Designing an antibody Fv against a YafQ family toxin

The target is a type II toxin-antitoxin system YafQ family toxin from Gammaproteobacteria: MRRSCSRTSAYDVPAGRTHRFKKDVALARRRGKDLSKLRHILERLIAEEPLSDRHRDHPLIGDDVGRSECRVEPDWLLLYKLEGEDIIFERTGPHADLFR

The starting Fv, numbered sequentially along each chain: VH: QVQLTESGPGLVAPSQSLSITCTVSGFSHWLYFDHWVRQPPGKGLEWLVVIEFDDYTSYNSALKSRLSISKDNSKSQVFLKMNSLQTDDTAMYYCARDSKKDYWGQGTTLTVSS VL: DIELTQSPATLSVTPGDSVSLSCRASQSVSEDLHWYQQKSHESPRLLIKYADELESGIPSRFSGSGSGTDFTLSINSVETEDFGMYFCQQSRSSPRTFGGGTKLEIK

Structure prediction before any mutation:
């Protein structure tokens, strides 16, 4: 489910990133990942534009309620949360790194 | 509107160093890559350097010993420094911001001549 | 460094023709191949990103295809404003590299 951030101003939806996300990005780079692909996904999420089905964007449940997961590539995931008007990018990397 | 404007010295003697400045206006977020690209007169495009949204830099391998990129976020400026200039460094120099949309400056000409 | 070889170097066509421009990489770049247009005395303009994604504001007569080492930019029914230089660029491997370009000119 997408969130809409309607305001009187023309500003984009506020977006942040956690300290862990920055470290995850550095690790993805060392593993040879193309950060342009990640940026593309982040841009669509900030603009509240739909991702294609291959990215499998979906909300998480249980202890992770309020968070969503999508695929940048088959074994390259992005975890983010939607809080009111904000989107926060929390983690990125292979499934084994994010869920251990 | 997003605008990128390059400014540089125009004419420089061989062996000297230069800095070219890209000033960006109308853009107010962090999710972008900044590139420098050059084009010698009548020739194709040559990628020089990128600075990515995590401040990682990557350089043209043939030129990396002579190039550096830096930025000043408080002034919305990106700088290209090039050392040991030669006459074949004569070219149009472009800055580009790669984000949701692709933005290019008009370019600035550098002529390296005695 | 990954070399990109564009062919043909020059392509002479009549408006209304459909054409294909080739870009071949010296090693696999997966889908990380982009196409730029540059008209005389203008800055480059992105047309296609990631092999087949049309950039916002670019006419639908432009399309891209390919993966790995062989890529194609297609223009369905060339219009007079399409004449100029076309460059491919790869972003898979550092340093990023451009192809040598294809000149699209009126016959």
């Amino acid at each position: 489910m997408r969130r809409s951030c309607s305001r009187t101003s023309a500003y984009d939806v506020p977006a942040g990133r956690t300290h862990r996300f920055k470290k995850d990005v550095a690790l993805a780079r060392r593993r040879g990942k193309d950060l342009s692909k990640l940026r593309h996904i982040l841009e669509r999420l900030i603009a509240e534009e739909p991702l294609s089905d291959r990215h499998r964007d979906h909300p998480l449940i249980g202890d992770d309620v309020g968070r969503s997961e999508c695929r940048v590539e088959p074994d390259w995931l992005l975890l983010y949360k939607l809080e009111g008007e904000d989107i926060i990018f929390e983690r990125t990397g292979p499934h084994a790194d994010l869920f251990r | 509107q997003v605008q990128l404007t390059e400014s540089g010295p125009g004419l420089v003697a061989p062996s000297q160093s230069l800095s070219i400045t890209c000033t960006v206006s109308g853009f107010s977020h962090w999710l972008y890559f900044d590139h420098w690209v050059r084009q010698p007169p009548g020739k194709g495009l040559e990628w020089l350097v990128v600075i990515e949204f995590d401040d990682y830099t990557s350089y043209n391998s043939a030129l990396k010993s002579r190039l550096s990129i830096s930025k000043d976020n408080s002034k919305s400026q990106v700088f290209l420094k090039m050392n040991s200039l030669q006459t074949d460094d004569t070219a149009m120099y472009y800055c580009a911001r790669d984000s949701k949309k692709d933005y290019w400056g008009q370019g600035t000409t550098l002529t390296v001549s005695s | 460094d990954i070399e990109l070889t564009q062919s043909p170097a020059t392509l002479s066509v009549t408006p209304g023709d459909s054409v294909s421009l080739s870009c071949r990489a010296s090693q696999s770049v997966s889908e990380d191949l982009h196409w730029y247009q540059q008209k005389s005395h203008e800055s480059p303009r992105l047309l296609i990103k990631y092999a087949d994604e049309l950039e916002s504001g670019i006419p639908s007569r432009f399309s891209g295809s390919g993966s790995g080492t062989d890529f194609t930019l297609s223009i369905n029914s060339v219009e007079t404003e399409d004449f100029g230089m076309y460059f491919c660029q790869q972003s898979r491997s550092s340093p990023r590299t451009f192809g040598g370009g294809t000149k699209l000119e009126i016959k």

All structures and binding effects described here are predicted by computation, not measured.

What happens with heavy-chain E52R + light-chain Y50R? In the starting design, which is the current lead, E52 in CDR-H2 forms a salt bridge with target R29, and Y50 in CDR-L2 hydrogen-bonds to the backbone of target S36.

Result: Predicted binding is greatly reduced, and the Fv cannot be placed with confidence. An arginine facing target R29 would turn attraction into repulsion, although either replacement could be responsible.

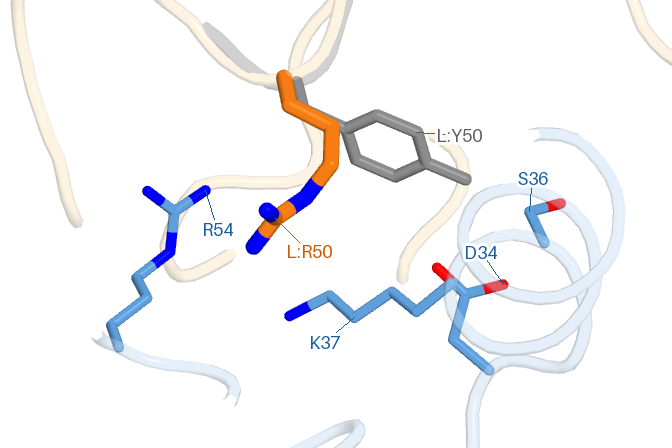
Light-chain Y50R is overlaid on the earlier pose near target D34, S36, K37 and R54, with the old side chain gray, the new one orange and target residues blue. Here and below, any dashes link polar atoms that lie close in one sampled model; the text goes by what most predictions agree on, which may be fewer bonds.

How does heavy-chain W30M fare? This CDR-H1 tryptophan rests against R17 and F89, both on strands of the target.

Result: The candidate is a far poorer predicted binder, with no reliable binding geometry. Methionine is hydrophobic but slim and flexible, so it probably cannot supply the broad, rigid surface that tryptophan offers these residues.

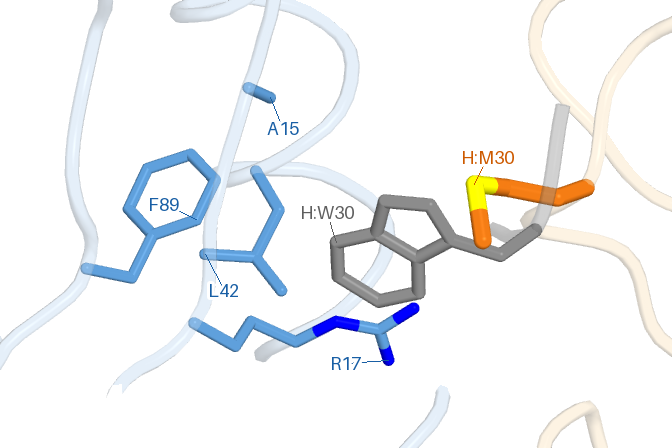
Heavy-chain W30M is shown with target A15, R17, L42 and F89.

What does heavy-chain D98E do? D98, in CDR-H3, makes a salt bridge and a backbone hydrogen bond with R39 on a target helix.

Result: Predicted binding is improved, and this candidate becomes the current lead. E98 keeps the salt bridge and now packs against R39, though its backbone hydrogen bond is gone. The extra methylene likely lets the acid lie along the arginine while still pairing with its charge.

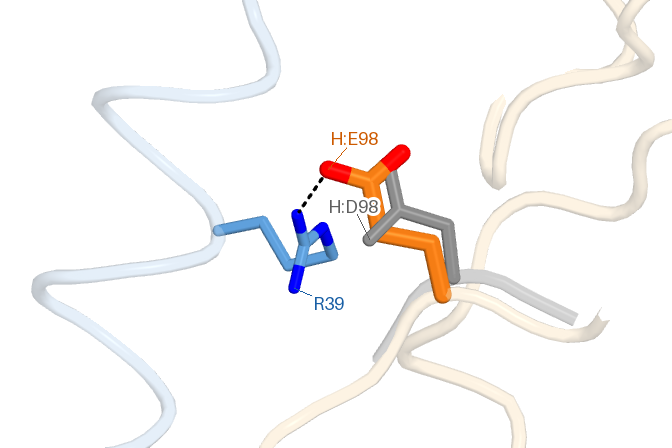
Heavy-chain D98E appears beside target R39.

What follows from light-chain D32K? In the current lead, this CDR-L1 aspartate sits near another negative charge, target D34.

Result: The candidate is inferior by the score and is set aside. The Fv adopts a different pose, in which K32 hydrogen-bonds to the backbone of target D57. Relieving one repulsion may create another, since target K37, which paired with D32 in the starting design, is also in this area.

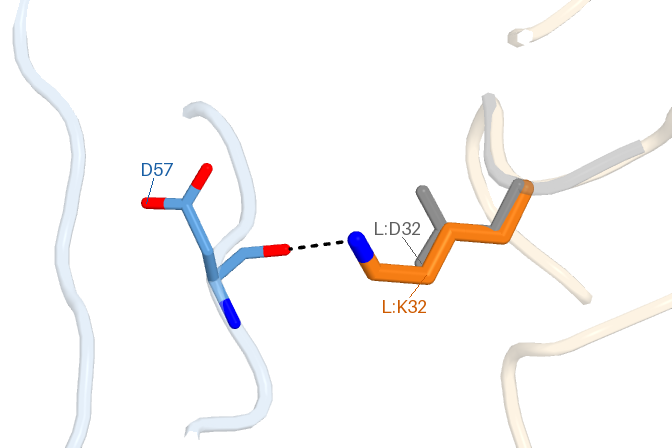
Light-chain D32K is shown with target D57, the old binder overlaid on the new pose.

How does heavy-chain S99H + light-chain R92D compare? S99 in CDR-H3 has a backbone hydrogen bond with target R39, while R92 in CDR-L3 lies close to the like-charged target K37.

Result: Predicted binding falls sharply, so the current lead stays. H99 keeps the backbone bond, and D92 finds no consistent partner on the target. The contacts neither explain the loss nor show which replacement causes it.

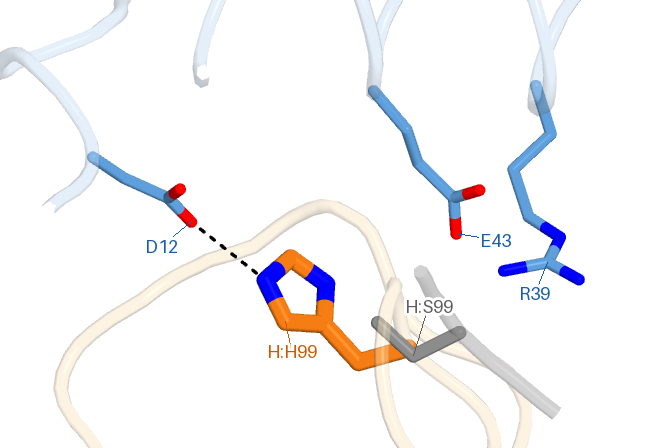
Heavy-chain S99H is drawn with target D12, R39 and E43.

What is the effect of heavy-chain F53Y+K100W? F53 in CDR-H2 leans on target R39. K100 in CDR-H3 packs against target E43 and A47, makes a backbone hydrogen bond with E43 and forms a salt bridge with E49.

Result: This is a poorer predicted binder than the current lead. The pose shifts, leaving Y53 only grazing target R17, V25 and R29. W100 lies against target A10, Y11, E43 and A47, without the lysine's polar bonds. New contacts appear elsewhere, including a hydrogen bond from heavy-chain H29 to target E43, but heavy-chain D54 leaves target V25. The added contacts apparently do not make up for the lost charge pair and packing, and the two replacements cannot be judged separately.

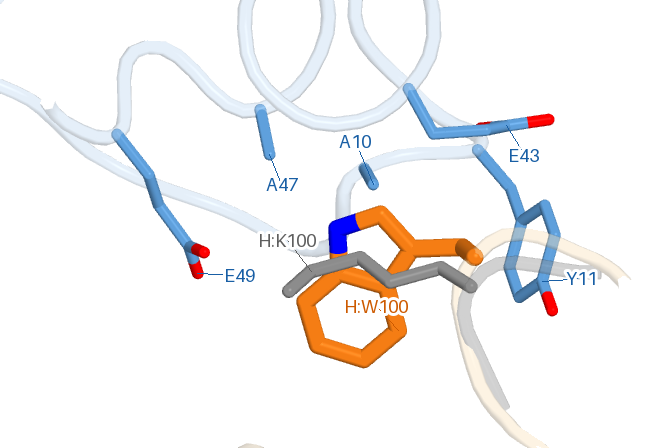
Heavy-chain K100W is shown among target A10, Y11, E43, A47 and E49.

What about heavy-chain F33N? The phenylalanine, in CDR-H1, contacts L35, S36 and R39 along a target helix.

Result: The candidate is superior by the score and takes over as the current lead, which now carries heavy-chain F33N+D98E. N33 only brushes target R39, so new contacts do not explain the gain. Perhaps the ring crowds this partly polar surface, and a smaller amide lets its neighbors settle.

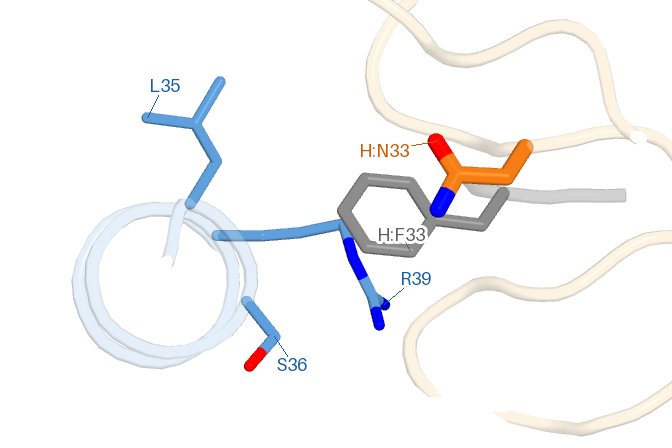
Heavy-chain F33N is shown next to target L35, S36 and R39.

How does heavy-chain D54L perform? D54 in CDR-H2 rests on target V25 and forms a salt bridge with target R29.

Result: Predicted binding is reduced by a wide margin, and no trustworthy pose emerges. Leucine might suit the valine, but it cannot pair with the arginine, which suggests that charge matters more here than hydrophobic contact.

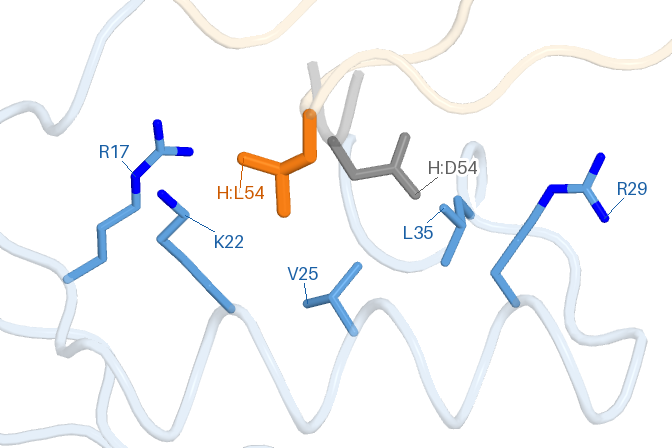
Heavy-chain D54L is drawn with target R17, K22, V25, R29 and L35.

What comes of heavy-chain E52Y? The glutamate is the other CDR-H2 acid paired with target R29.

Result: By the score, this candidate is far inferior. Y52 settles against target L35 and the pose moves. Heavy-chain N33 and E98 gain hydrogen bonds to target S36, and light-chain E31 pairs with target K37, but heavy-chain W30 loses both its packing on target F89 and its hydrogen bond to the backbone of A15. Both candidates that remove this acid fare badly, so its salt bridge probably helps hold the Fv in position.

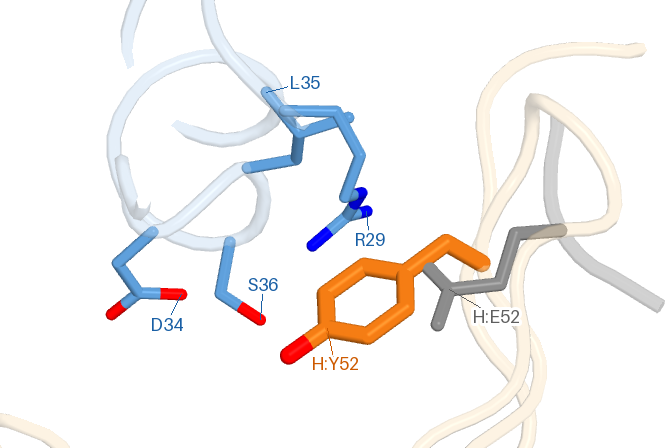
Heavy-chain E52Y appears with target R29, D34, L35 and S36.

Where does heavy-chain Y56F+K100D leave the design? Y56 in CDR-H2 lies against target R29, and K100 has its backbone hydrogen bond with target E43 and its salt bridge with E49.

Result: Predicted binding is reduced, and neither replacement is kept. F56 still lies against R29, whereas D100 turns to target S9 and Y11, hydrogen-bonding with both and packing on Y11. Heavy-chain L31 also reaches Y11, and light-chain R92 pairs with target D34. Placing an acid near target E43 and E49 is the likelier cost, although it is not tested alone.

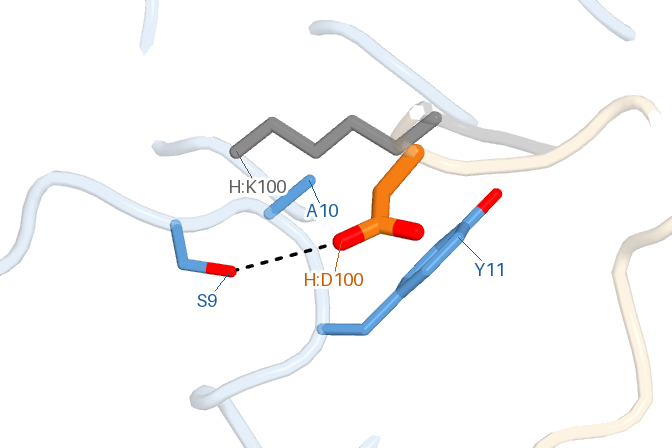
Heavy-chain K100D is shown with target S9, A10 and Y11, the old binder overlaid on the new pose.

And heavy-chain Y56V+K100D? Here a small branched side chain replaces the tyrosine on target R29, while aspartate again replaces the lysine that engages target E43 and E49.

Result: This too is a poorer predicted binder than the current lead. V56 maintains contact with R29, and D100 hydrogen-bonds to target S9 and packs on Y11. The shared loss of the E49 salt bridge points toward K100D, without clearing valine of a part in the decline.

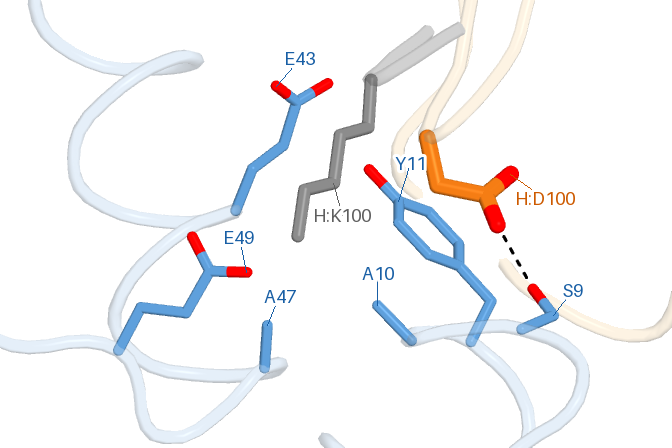
Heavy-chain K100D is drawn with target S9, A10, Y11, E43, A47 and E49.

What happens with heavy-chain D54N? Asparagine has nearly the shape of the aspartate that touches target V25 and pairs with R29, but carries no charge.

Result: The candidate is markedly inferior by the score. N54 still touches V25, but the salt bridge disappears and the pose shifts. Heavy-chain W30 loses its hold on target A15 and F89, and heavy-chain E98 loses its salt bridge with target R39. One charge thus seems to support contacts well across the interface.

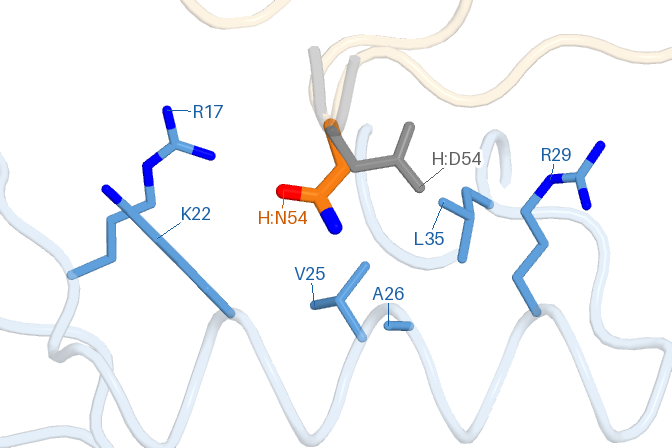
Heavy-chain D54N is shown among target R17, K22, V25, A26, R29 and L35.

How does heavy-chain N33D+F53N fare? In the current lead, N33 has only a glancing contact with target R39, while F53 packs against target V25 and R39.

Result: Predicted binding drops steeply, and the position of the Fv becomes uncertain. Removing the ring may leave a gap against the target helices, or the new acid may sit poorly near heavy-chain E52 and E98. This pair cannot distinguish those explanations.

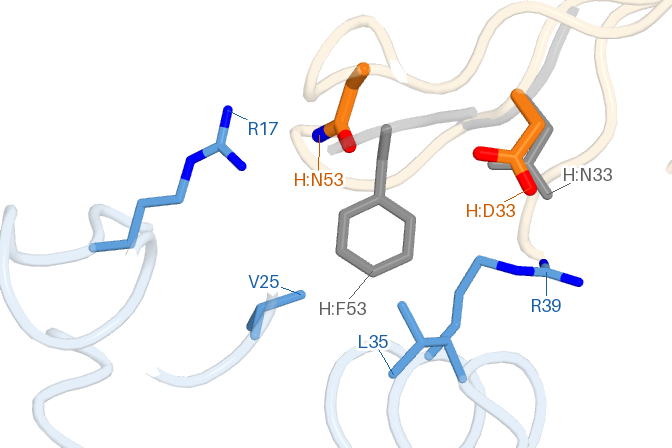
Heavy-chain N33D+F53N is overlaid on the earlier pose with target R17, V25, L35 and R39.

What does light-chain E31D do? This CDR-L1 glutamate has no persistent contact with the target in the current lead.

Result: Predicted binding is essentially unchanged, and the current lead is retained. D31 has no lasting contact either. Shortening a side chain away from the interface while keeping its charge would be expected to matter little.

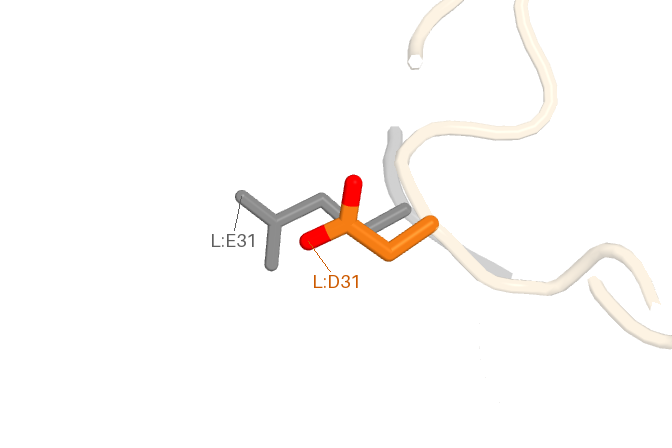
Light-chain E31D is shown with no target residue near enough to draw.

What is the effect of heavy-chain D54Y? A large aromatic side chain takes the place of the acid that contacts target V25 and R29.

Result: It yields a much poorer predicted binder. Y54 spreads over target V25, R29 and L35, yet its own salt bridge is gone and heavy-chain E52 also loses its bridge to R29. Wider packing appears to be no substitute for these charge pairs.

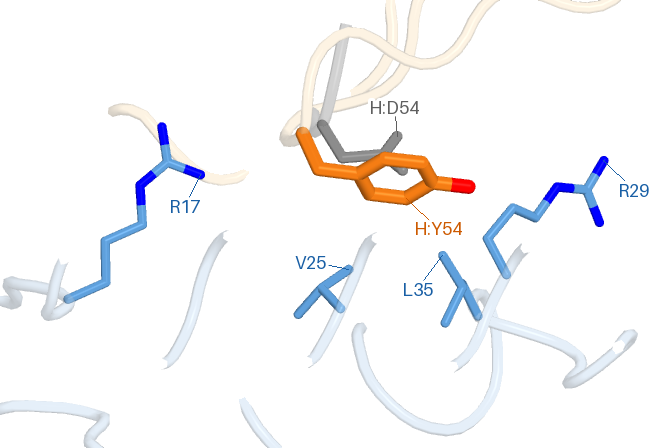
Heavy-chain D54Y appears with target R17, V25, R29 and L35.

How does heavy-chain D54N+Y56W compare? Both original residues meet target R29, D54 through its salt bridge and Y56 through packing, and D54 also touches V25.

Result: The candidate is far inferior by the score and has no dependable pose. D54N is already costly alone, so the larger ring fails to rescue it, and little can be learned about tryptophan itself.

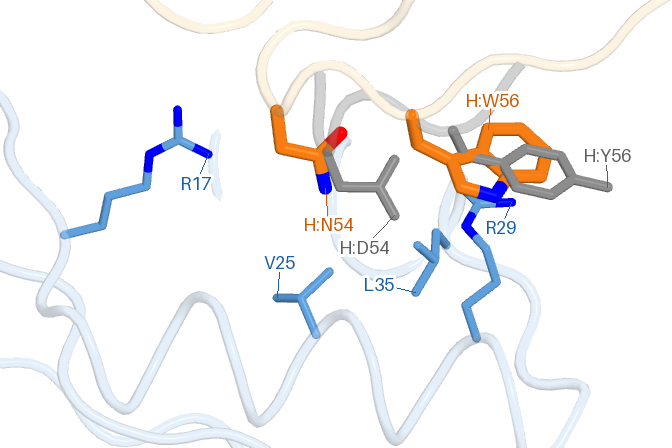
Heavy-chain D54N+Y56W is overlaid on the earlier pose beside target R17, V25, R29 and L35.

What follows from heavy-chain L31V+Y56F? L31 in CDR-H1 packs against target R39, L42 and E43, and Y56 lies on target R29.

Result: This is a better predicted binder, and it becomes the current lead. V31 keeps R39 and L42 and touches target I46 instead of E43, while F56 stays on R29. Heavy-chain H29 now packs against and hydrogen-bonds to target D12, and heavy-chain W30 gains contact with target F21. The shorter valine may let CDR-H1 sit closer to this hydrophobic patch, but neither replacement can be credited alone.

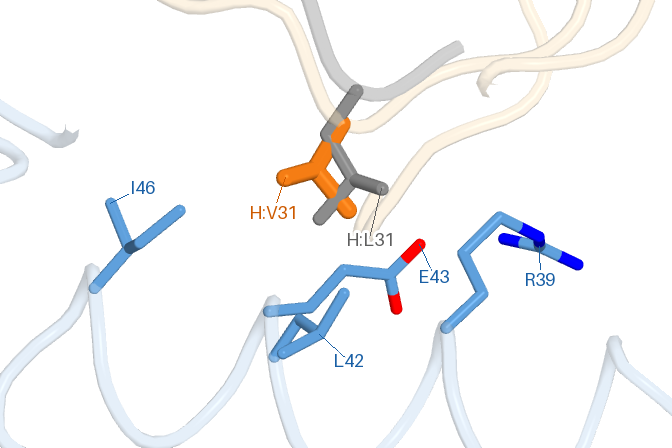
Heavy-chain L31V is shown with target R39, L42, E43 and I46.

What does heavy-chain D54N do in this background? D54 still rests on target V25 and pairs with R29.

Result: Predicted binding is severely reduced, with no credible placement of the Fv. The new contacts in CDR-H1 apparently cannot compensate for the missing charge, and D54 stays.

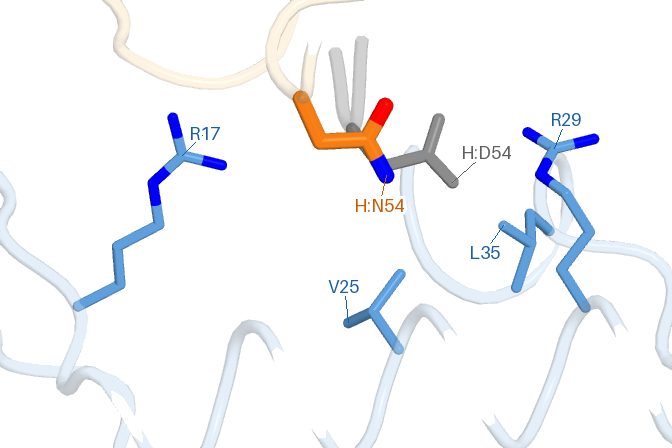
Heavy-chain D54N is overlaid on the earlier pose near target R17, V25, R29 and L35.

The best design overall carries heavy-chain L31V+F33N+Y56F+D98E and the original light chain. It is a far better predicted binder than the starting Fv, and its interface is modelled with confidence.

Its sequence is: VH: QVQLTESGPGLVAPSQSLSITCTVSGFSHWVYNDHWVRQPPGKGLEWLVVIEFDDFTSYNSALKSRLSISKDNSKSQVFLKMNSLQTDDTAMYYCARESKKDYWGQGTTLTVSS VL: DIELTQSPATLSVTPGDSVSLSCRASQSVSEDLHWYQQKSHESPRLLIKYADELESGIPSRFSGSGSGTDFTLSINSVETEDFGMYFCQQSRSSPRTFGGGTKLEIK

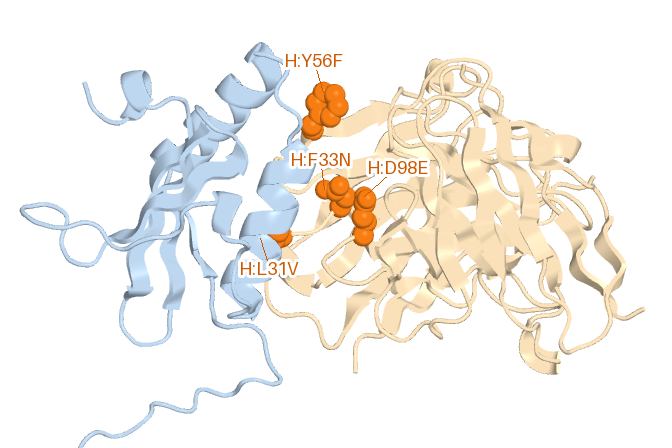
The whole final complex is shown with the target pale blue, the binder pale orange and the side chains that differ from the start as orange spheres.

Against this target, the predictions favor a heavy-chain interface built on complementary charges. Target R29 calls for acids at heavy-chain 52 and 54, and target R39 prefers glutamate to aspartate at heavy-chain 98. Lysine at heavy-chain 100 suits target E43 and E49, though it is only ever replaced alongside another residue.

Around those charges, the predictions favor shapes that fit. Heavy-chain W30 supplies a broad ring for target R17, F21, L42 and F89, with H29 beside it bonding to target D12. Heavy-chain V31 meets target L42 and I46, while F53 lies on target L35 and R39, and F56 on target R29. At heavy-chain 33, a small neutral amide is preferred to phenylalanine.

The modelled outcomes argue against removing either acid facing target R29, even for a near-identical amide, against exchanging heavy-chain W30 for a flexible side chain, and against trading salt bridges for extra packing. Reversing light-chain charges to relieve an apparent repulsion brings no predicted benefit in the candidates tried.